# FlgC and a 78-residue helical minibinder: edits at the interface

The target is the flagellar biosynthesis protein FlgC from Alphaproteobacteria.

Target sequence: MTDVFSIALSGLGAQQKRLAGTASNIANASTAGTVPGTVTSAPTSTAGGSTASGSTVYKPLNVNLTSLASGGVRADVVADENGYSLAYDPSSPYANSEGMIAVPNVDLTTEMVNLLEIKTSYKANLAVLKTQDEMLGALLDTST

Starting binder: SPEELAELYEAIESGDFTPATIEQLILYFIESDDDEDPEEEFEALLKELEEKKKKGELTKKEAIKRVLLFMVEEIIKR

Backbone model:
Amino acid sequence: MTDVFSIALSGLGAQQKRLAGTASNIANASTAGTVPGTVTSAPTSTAGGSTASGSTVYKPLNVNLTSLASGGVRADVVADENGYSLAYDPSSPYANSEGMIAVPNVDLTTEMVNLLEIKTSYKANLAVLKTQDEMLGALLDTST
Amino acid sequence: SPEELAELYEAIESGDFTPATIEQLILYFIESDDDEDPEEEFEALLKELEEKKKKGELTKKEAIKRVLLFMVEEIIKR
């Protein structure tokens, strides 16, 4: 009983991390930055670009699930260091000497499929928890 | 709650969505009790948006906005 409850809580926590990762990816899908390993060559953003020299492209989050010996799961959130594409935009304050910017490699279809999987898994873990709670309540009600 | 959904709708429509806003929307979407799920309609929307992106008629941000508004509308229907 406790093992099933702990496993369901572990699963719920893992899906919450996946949800947060997916939400972050969607919110930042257009958060461009400088190409990693380069600096901007544009002198144009002195006032608005006081933070631009440290501006990095959003790195999409990947959530890795690992099975535990206890029967639960661990979710590890890892940024994809290579999760960007180059785009030509020499007018951008983020453009390097070649006129290139980094754009996050967030694929909307992939993120939305992930949401559907999260929904299914989340509901399954909730159903387990609700069943356990109902069984406990029924056992307490039958005591004299 | 209708008030929270209206606030989410306005935030998404203005293009001012944050990770917290999207997370809250997803939780509402998950709590939707529709077994006749919108997966078929959702997949059709994604296909349409991908086609428009290929033609250059739609930016990535606009496509995301359309999907998020679809989710809000589906929640409201419930």

All structures and binding outcomes below were computed from predicted interfaces, and none has been measured.

## Helices 2 and 4

The first variant combined I22V + E23K + I26V + I64N. In the starting design, the first template, binder residue I22 packed against target residues A23, I26 and A27. E23 lay along target L19, I26 sat between target L19 and L115, and I64, on helix 4, met target L108. Together the edits were predicted to be harmful, and the template was kept. The model did not settle on a dependable placement for this variant, so its new contacts cannot be read. One plausible contributor is I64N, which put a polar side chain where a greasy one had faced a leucine, but the edits were not separated.

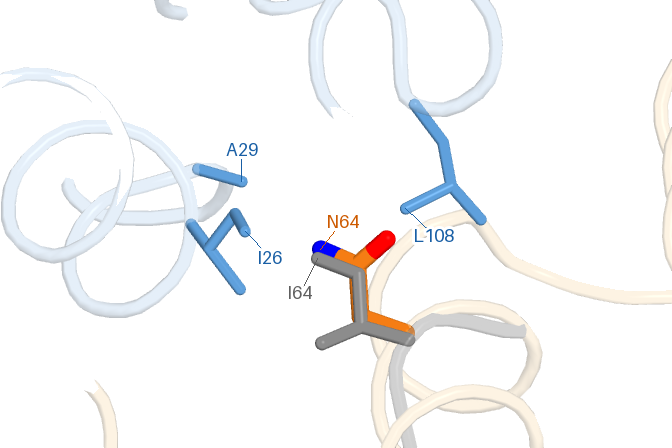
I64N on binder helix 4 (old side chain gray, new one orange) near target residues I26, A29 and L108 (blue), with the variant laid onto the earlier design's pose. The close-ups each come from a single predicted structure, whose polar contacts are dashed; the text goes by what most predictions agree on, which may be fewer bonds.

The next variant carried P19W + E23W + F42L + K60L. P19 had packed on target S24 and A27, E23 on L19, and F42 on M112 and L116. K60 had packed on target A29, while its side chain hydrogen-bonded to the backbone of A29, P104 and V106. This set, too, was predicted to be harmful, and the template stayed. W23 gained target contacts at A20 and A23, but W19 lost S24 and L42 lost L116. L60 still packed on A29, and on S30, yet made no hydrogen bonds. A likely part of the cost is that leucine, having no polar group, cannot replace those bonds.

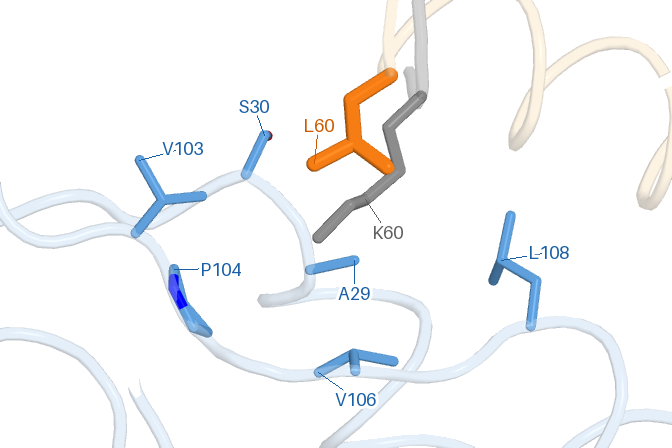
K60L on binder helix 4, with target residues A29, S30, V103, P104, V106 and L108.

## The loop after helix 2

S32I was tested alone. S32 had no steady contact with the target in this template. The edit was predicted to be harmless, neither gaining nor losing noticeably, and was not carried forward. In the variant, the backbone of I32 hydrogen-bonded to target K123. Because the backbone made that bond, the isoleucine side chain itself appears to have contributed little.

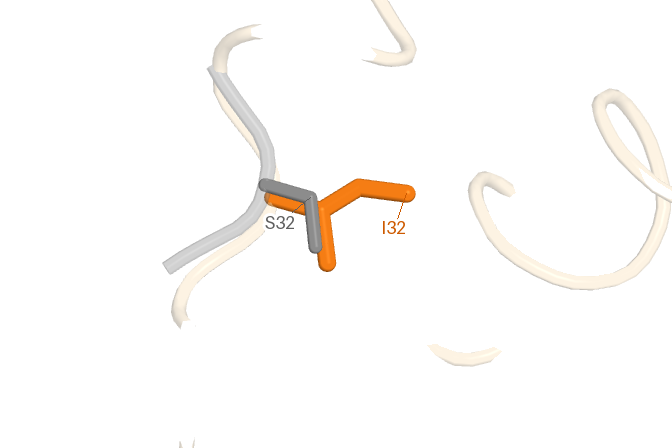
S32I in the loop after binder helix 2, where no target residue lies close enough to be drawn.

## Helix 3 facing the target's second helix

A four-part variant followed: E23L + S32Q + E39D + F42Y. At the outset E23 packed on target L19, E39 on L116, and F42 on M112 and L116, while S32 touched nothing steadily. The combination was predicted to be harmful, so the template did not change. Y42 kept both of its target contacts and added a side-chain hydrogen bond to the backbone of M112. Elsewhere, L23 moved to target A23, D39 only grazed L116, and Q32 made slight contact with K119 and K123. Binder residues F17, P19 and I22 also lost some of their contacts. The shorter D39 may explain its weaker touch, but no single edit can be blamed for the overall result.

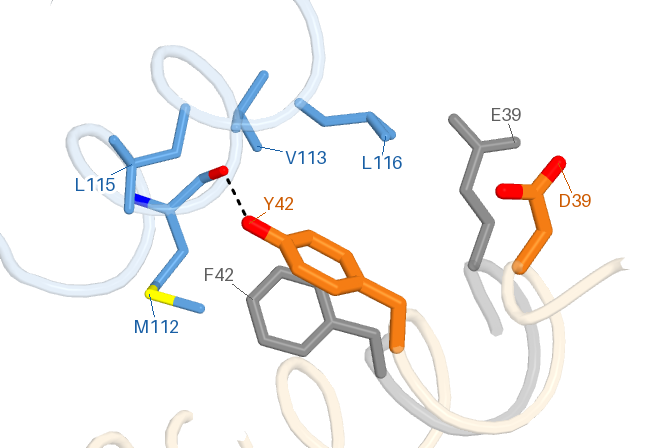
F42Y and E39D on binder helix 3, with target residues M112, V113, L115 and L116.

Another variant joined I26E + F42R + L46N + E50D. I26 had packed on target L19 and L115, F42 on M112 and L116, and L46 on M112. E50 hydrogen-bonded to target T109 but sat near D107, which has the same charge. The prediction was strongly harmful, and the template was retained. No reliable arrangement emerged for the edited residues. The probable reason is that charged or polar side chains replaced three greasy ones facing leucines and a methionine; the share of each is unknown.

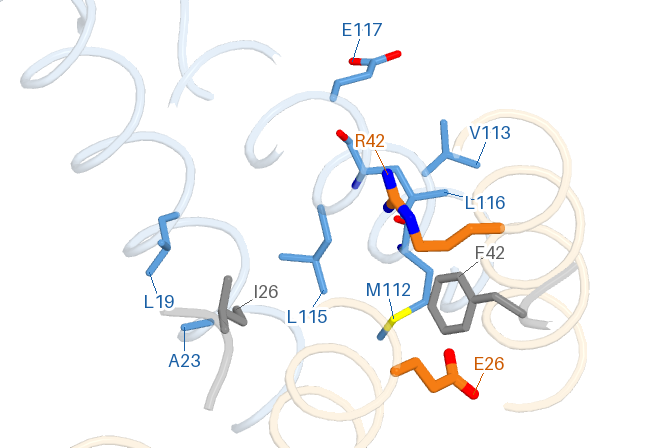
I26E and F42R near target residues L19, A23, M112, V113, L115, L116 and E117, with the variant laid onto the earlier design's pose.

## The start of helix 2

P19Q was made alone, at a position where proline had packed on target S24 and A27. It was predicted to be harmless, with no clear change, and the template was left as it was. Q19 rested on target A23 and S24, and E23 gained contact with A23. In exchange, F17 lost A27, and K60 lost its hydrogen bond to the backbone of V106. Glutamine can lie against small residues through the carbon part of its side chain, which may be why the swap was tolerated.

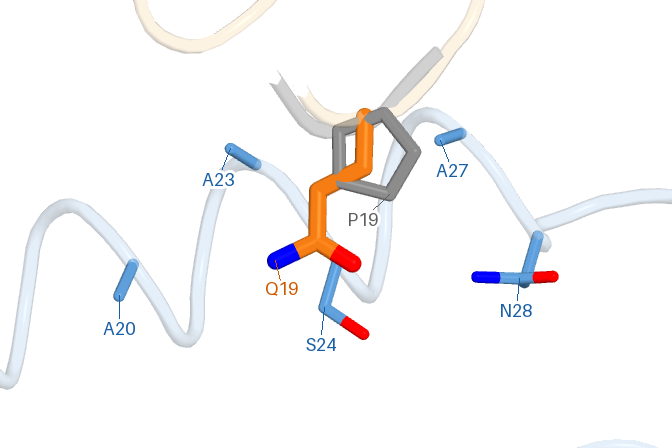
P19Q at the start of binder helix 2, with target residues A20, A23, S24, A27 and N28.

The variant after that held F17E + E23D + L46M + K61R. F17 had packed on target A27, E23 on L19 and L46 on M112, while K61 had only brushed S30. As a group these edits were predicted to be harmful, and the template remained. E17 and R61 had no steady target contact, D23 made only faint contact with A23 and S24, and M46 shifted to T109. P19 also lost both of its contacts. Gains by F29 and I30 did not offset this. Aspartate is shorter than glutamate, which may account for the weak touch at position 23, but the combined loss cannot be assigned to one edit.

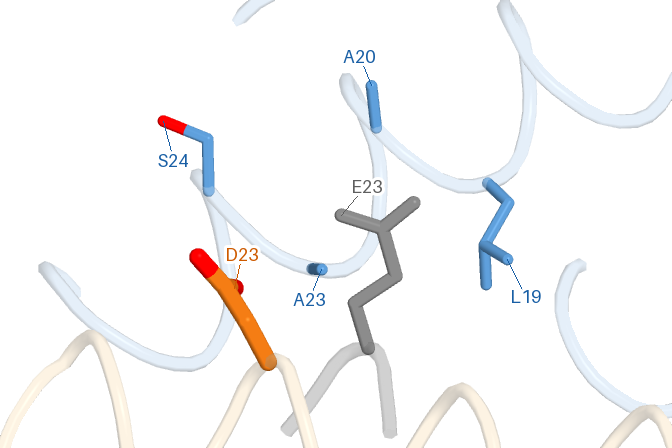
E23D on binder helix 2, with target residues L19, A20, A23 and S24.

## The far end of helix 2, and helix 1

F29Y tested an aromatic residue that only skimmed target K119. The edit was predicted to be harmless, with the outcome about level, and the template was not replaced. Y29 made the same light contact. The two side chains are both aromatic and similar in size, which probably explains the small effect.

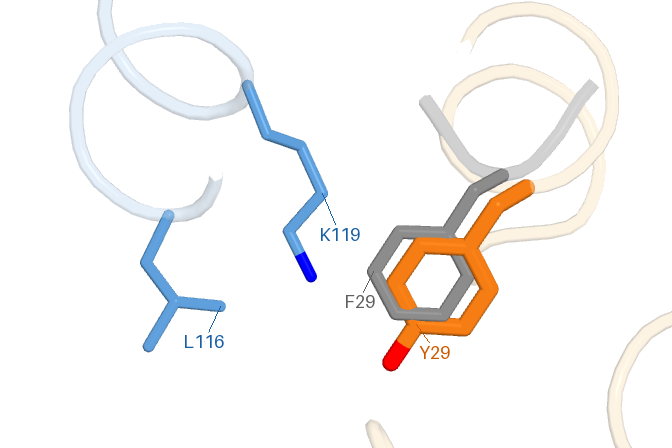
F29Y near the end of binder helix 2, with target residues L116 and K119.

E4D lay on helix 1, where E4 had no steady contact with the target. This edit also came out as predicted to be harmless, and the template stood. D4 made no steady contact either. Keeping the same charge at a site away from the interface would be expected to matter little.

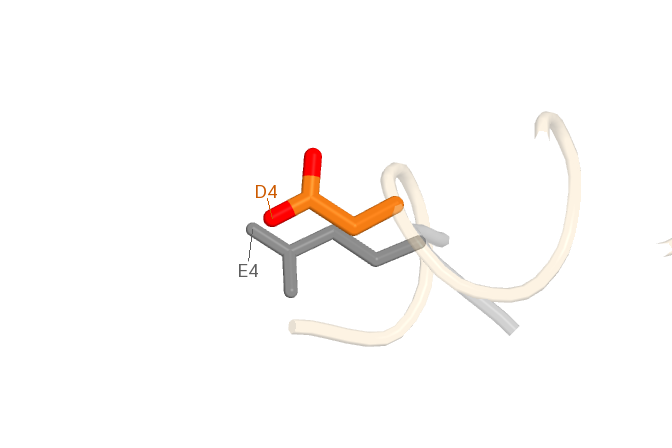
E4D on binder helix 1, where no target residue lies close enough to be drawn.

## Helix 2 and its flanking segments

Four edits came next: F17Q + P19Q + I26L + P38F. In the template, F17 packed on target A27, P19 on S24 and A27, and I26 on L19 and L115, while P38 had no steady contact. The combination was predicted to be helpful, and it became the new template. L26 now packed on target L19, T22, A23 and L115, and Q19 kept S24 and A27. Q17 lost its contact, and F38 made only a light one with L116. F29 gained packing on L116 and a backbone hydrogen bond to K119, although E39 lost L116. The wider greasy contact of L26 is a reasonable candidate for the gain, but the four edits were never tested apart in this setting.

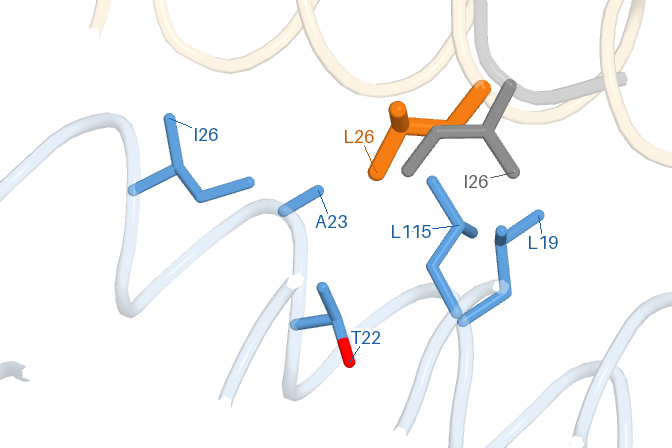
I26L on binder helix 2, with target residues L19, T22, A23, I26 and L115.

On that updated template, I30Y + E31I + L49I + M71W was tried. I30 packed on target L19, I118, K119 and Y122, the backbone of E31 hydrogen-bonded to K123, and M71 packed on L115. L49 had no steady contact. The variant was predicted to be strongly harmful, and the template was kept. Y30 and W71 held the same contacts as the residues they replaced, while I31 lost the bond to K123. The listed contacts therefore do not fully explain so large a drop. The added bulk at positions 30 and 71 may have fitted poorly, but that is only a possibility.

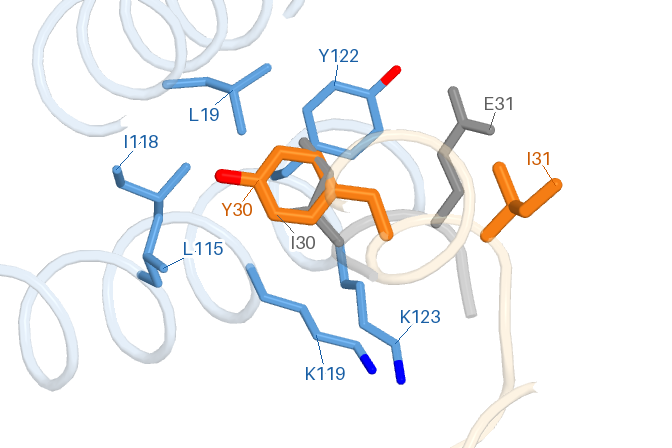
I30Y and E31I on binder helix 2, with target residues L19, L115, I118, K119, Y122 and K123.

## Helix 1, away from the contact surface

S14N changed a residue with no steady target contact. It was predicted to be helpful and was carried forward into the template. N14 did not touch the target either. Elsewhere, I64 gained packing on target I26, while L26 lost T22 and I30 lost I118. These mixed shifts do not explain the improvement, and its cause remains open.

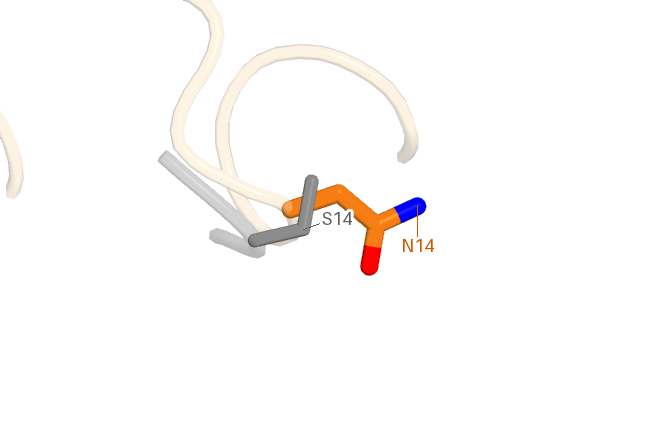
S14N on binder helix 1, where no target residue lies close enough to be drawn.

## The end of helix 2 and the acidic loop

F29E + I30Q + D33E + A63V were introduced together. In the template, F29 packed on target L115, L116 and K119 and made a backbone hydrogen bond to K119. I30 packed on L19, K119 and Y122, D33 formed a salt bridge with K123, and A63 lightly touched L108. The set was predicted to be strongly harmful, so the template was unchanged. The binder was placed differently on the target: E29 and E33 had no steady contact, Q30 met T120, and V63 met A27. Replacing two greasy side chains with a charged and a polar one probably weakened the packing here, though the individual effects were not isolated.

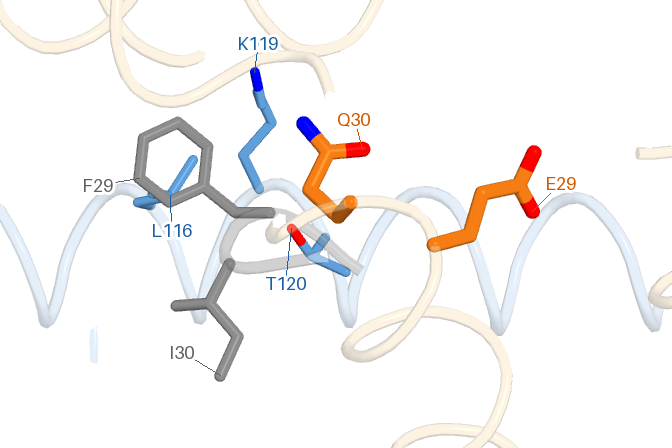
I30Q and F29E near target residues L116, K119 and T120, with the old binder laid onto the new pose.

S32I was then repeated on the current template. Here the backbone of S32 hydrogen-bonded to target K119 and K123, and its side chain added a further hydrogen bond to K119. This time the edit was predicted to be harmful, and S32 was kept. I32 retained the backbone bonds but not the side-chain one. F29 lost its packing on K119, and I64 lost I26. Isoleucine has no polar side-chain group, so the missing bond is a likely reason. It would also fit the earlier neutral result, when S32 had no such bond to lose.

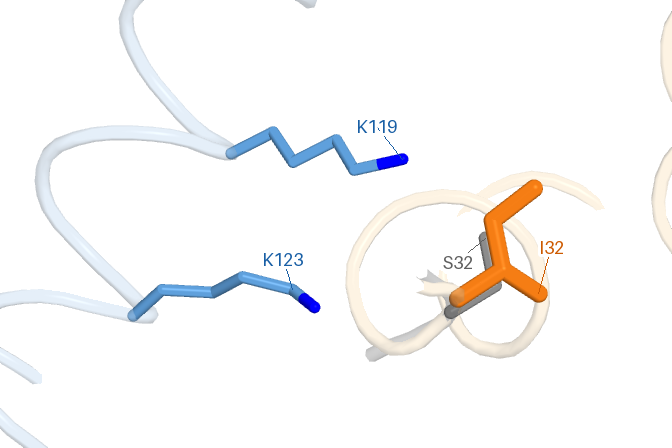
S32I in the loop after binder helix 2, with target residues K119 and K123.

D37G altered a helix 3 residue that had no steady target contact. It was predicted to be harmless, and the template was not changed. G37 made no steady contact either, in keeping with a position that takes little direct part in the interface.

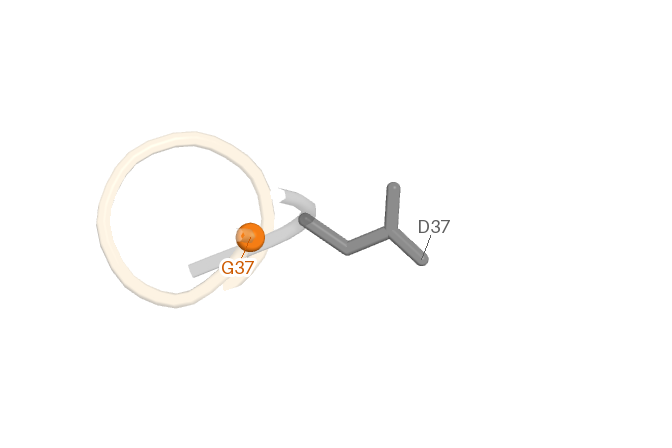
D37G on binder helix 3, where no target residue lies close enough to be drawn.

## The middle of helix 2

I22V was made alone. I22 packed on target A23, I26 and A27. The edit was predicted to be harmless, leaving the outcome about the same, and I22 was kept. V22 still met A23 and I26 but lost A27, while L26 regained T22. Valine is smaller but equally greasy, which may be why so little changed.

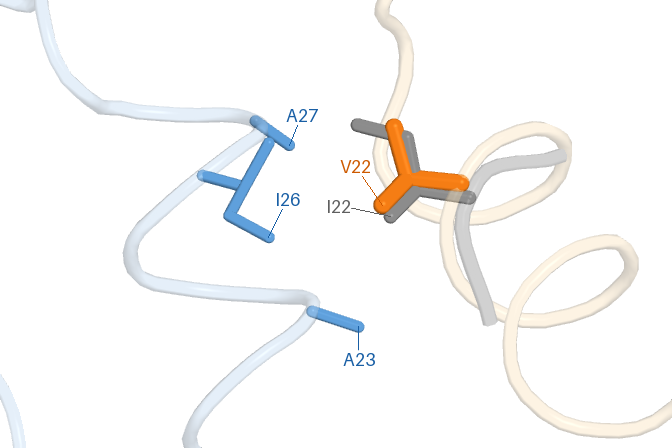
I22V on binder helix 2, with target residues A23, I26 and A27.

## The final design

The best design overall was the template carrying F17Q + P19Q + I26L + P38F + S14N. It was predicted to be a far better binder than the starting design.

Final binder: SPEELAELYEAIENGDQTQATIEQLLLYFIESDDDEDFEEEFEALLKELEEKKKKGELTKKEAIKRVLLFMVEEIIKR

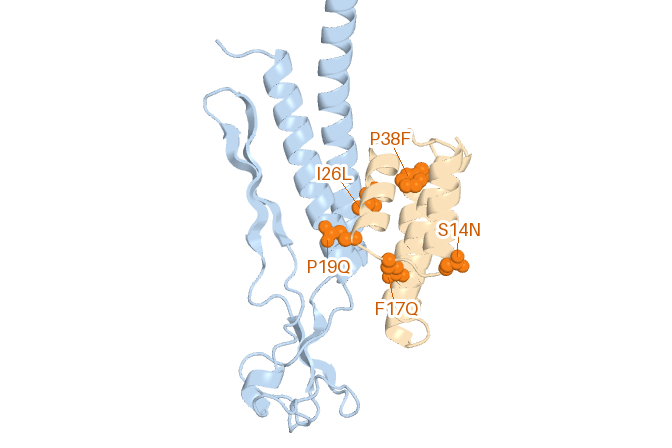
The whole final complex, with the target in pale blue, the binder in pale orange, and the side chains that differ from the start as orange spheres.

## What this target wants from a binder

The predictions favor a greasy stripe on binder helix 2, set against the target's paired helices. Position 26 suits leucine or isoleucine, facing target L19, A23 and L115; glutamate there belonged to a strongly harmful set. Position 22 accepted isoleucine or valine. Isoleucine at 30 and an aromatic residue at 29 look like sound choices, since variants with polar or charged replacements there fared badly, though always in company. Glutamine was acceptable at 19.

On helices 3 and 4, F42, L46, I64, V67 and M71 supply greasy contacts, chiefly to target M112, L108, L115 and L116. Polar or charged replacements at 42, 46 and 64 appeared only in harmful combinations, so avoiding them is prudent rather than proven. Extra bulk at 30 or 71 is also doubtful.

Polar groups matter at the edges. K60 is worth keeping for its hydrogen bonds to the target backbone at A29, P104 and V106. Near target K119 and K123, the predictions favor serine at 32 once the loop is in contact, and acidic residues at 33 and 34, which form salt bridges with these lysines. E50 sits close to the like-charged D107 and remains a possible weak point; its one replacement, aspartate, kept the charge and came within a harmful set.

Positions 4 and 37, away from the contacts, tolerated change. S14N shows that such sites can still matter in the predictions, even when the contacts give no reason.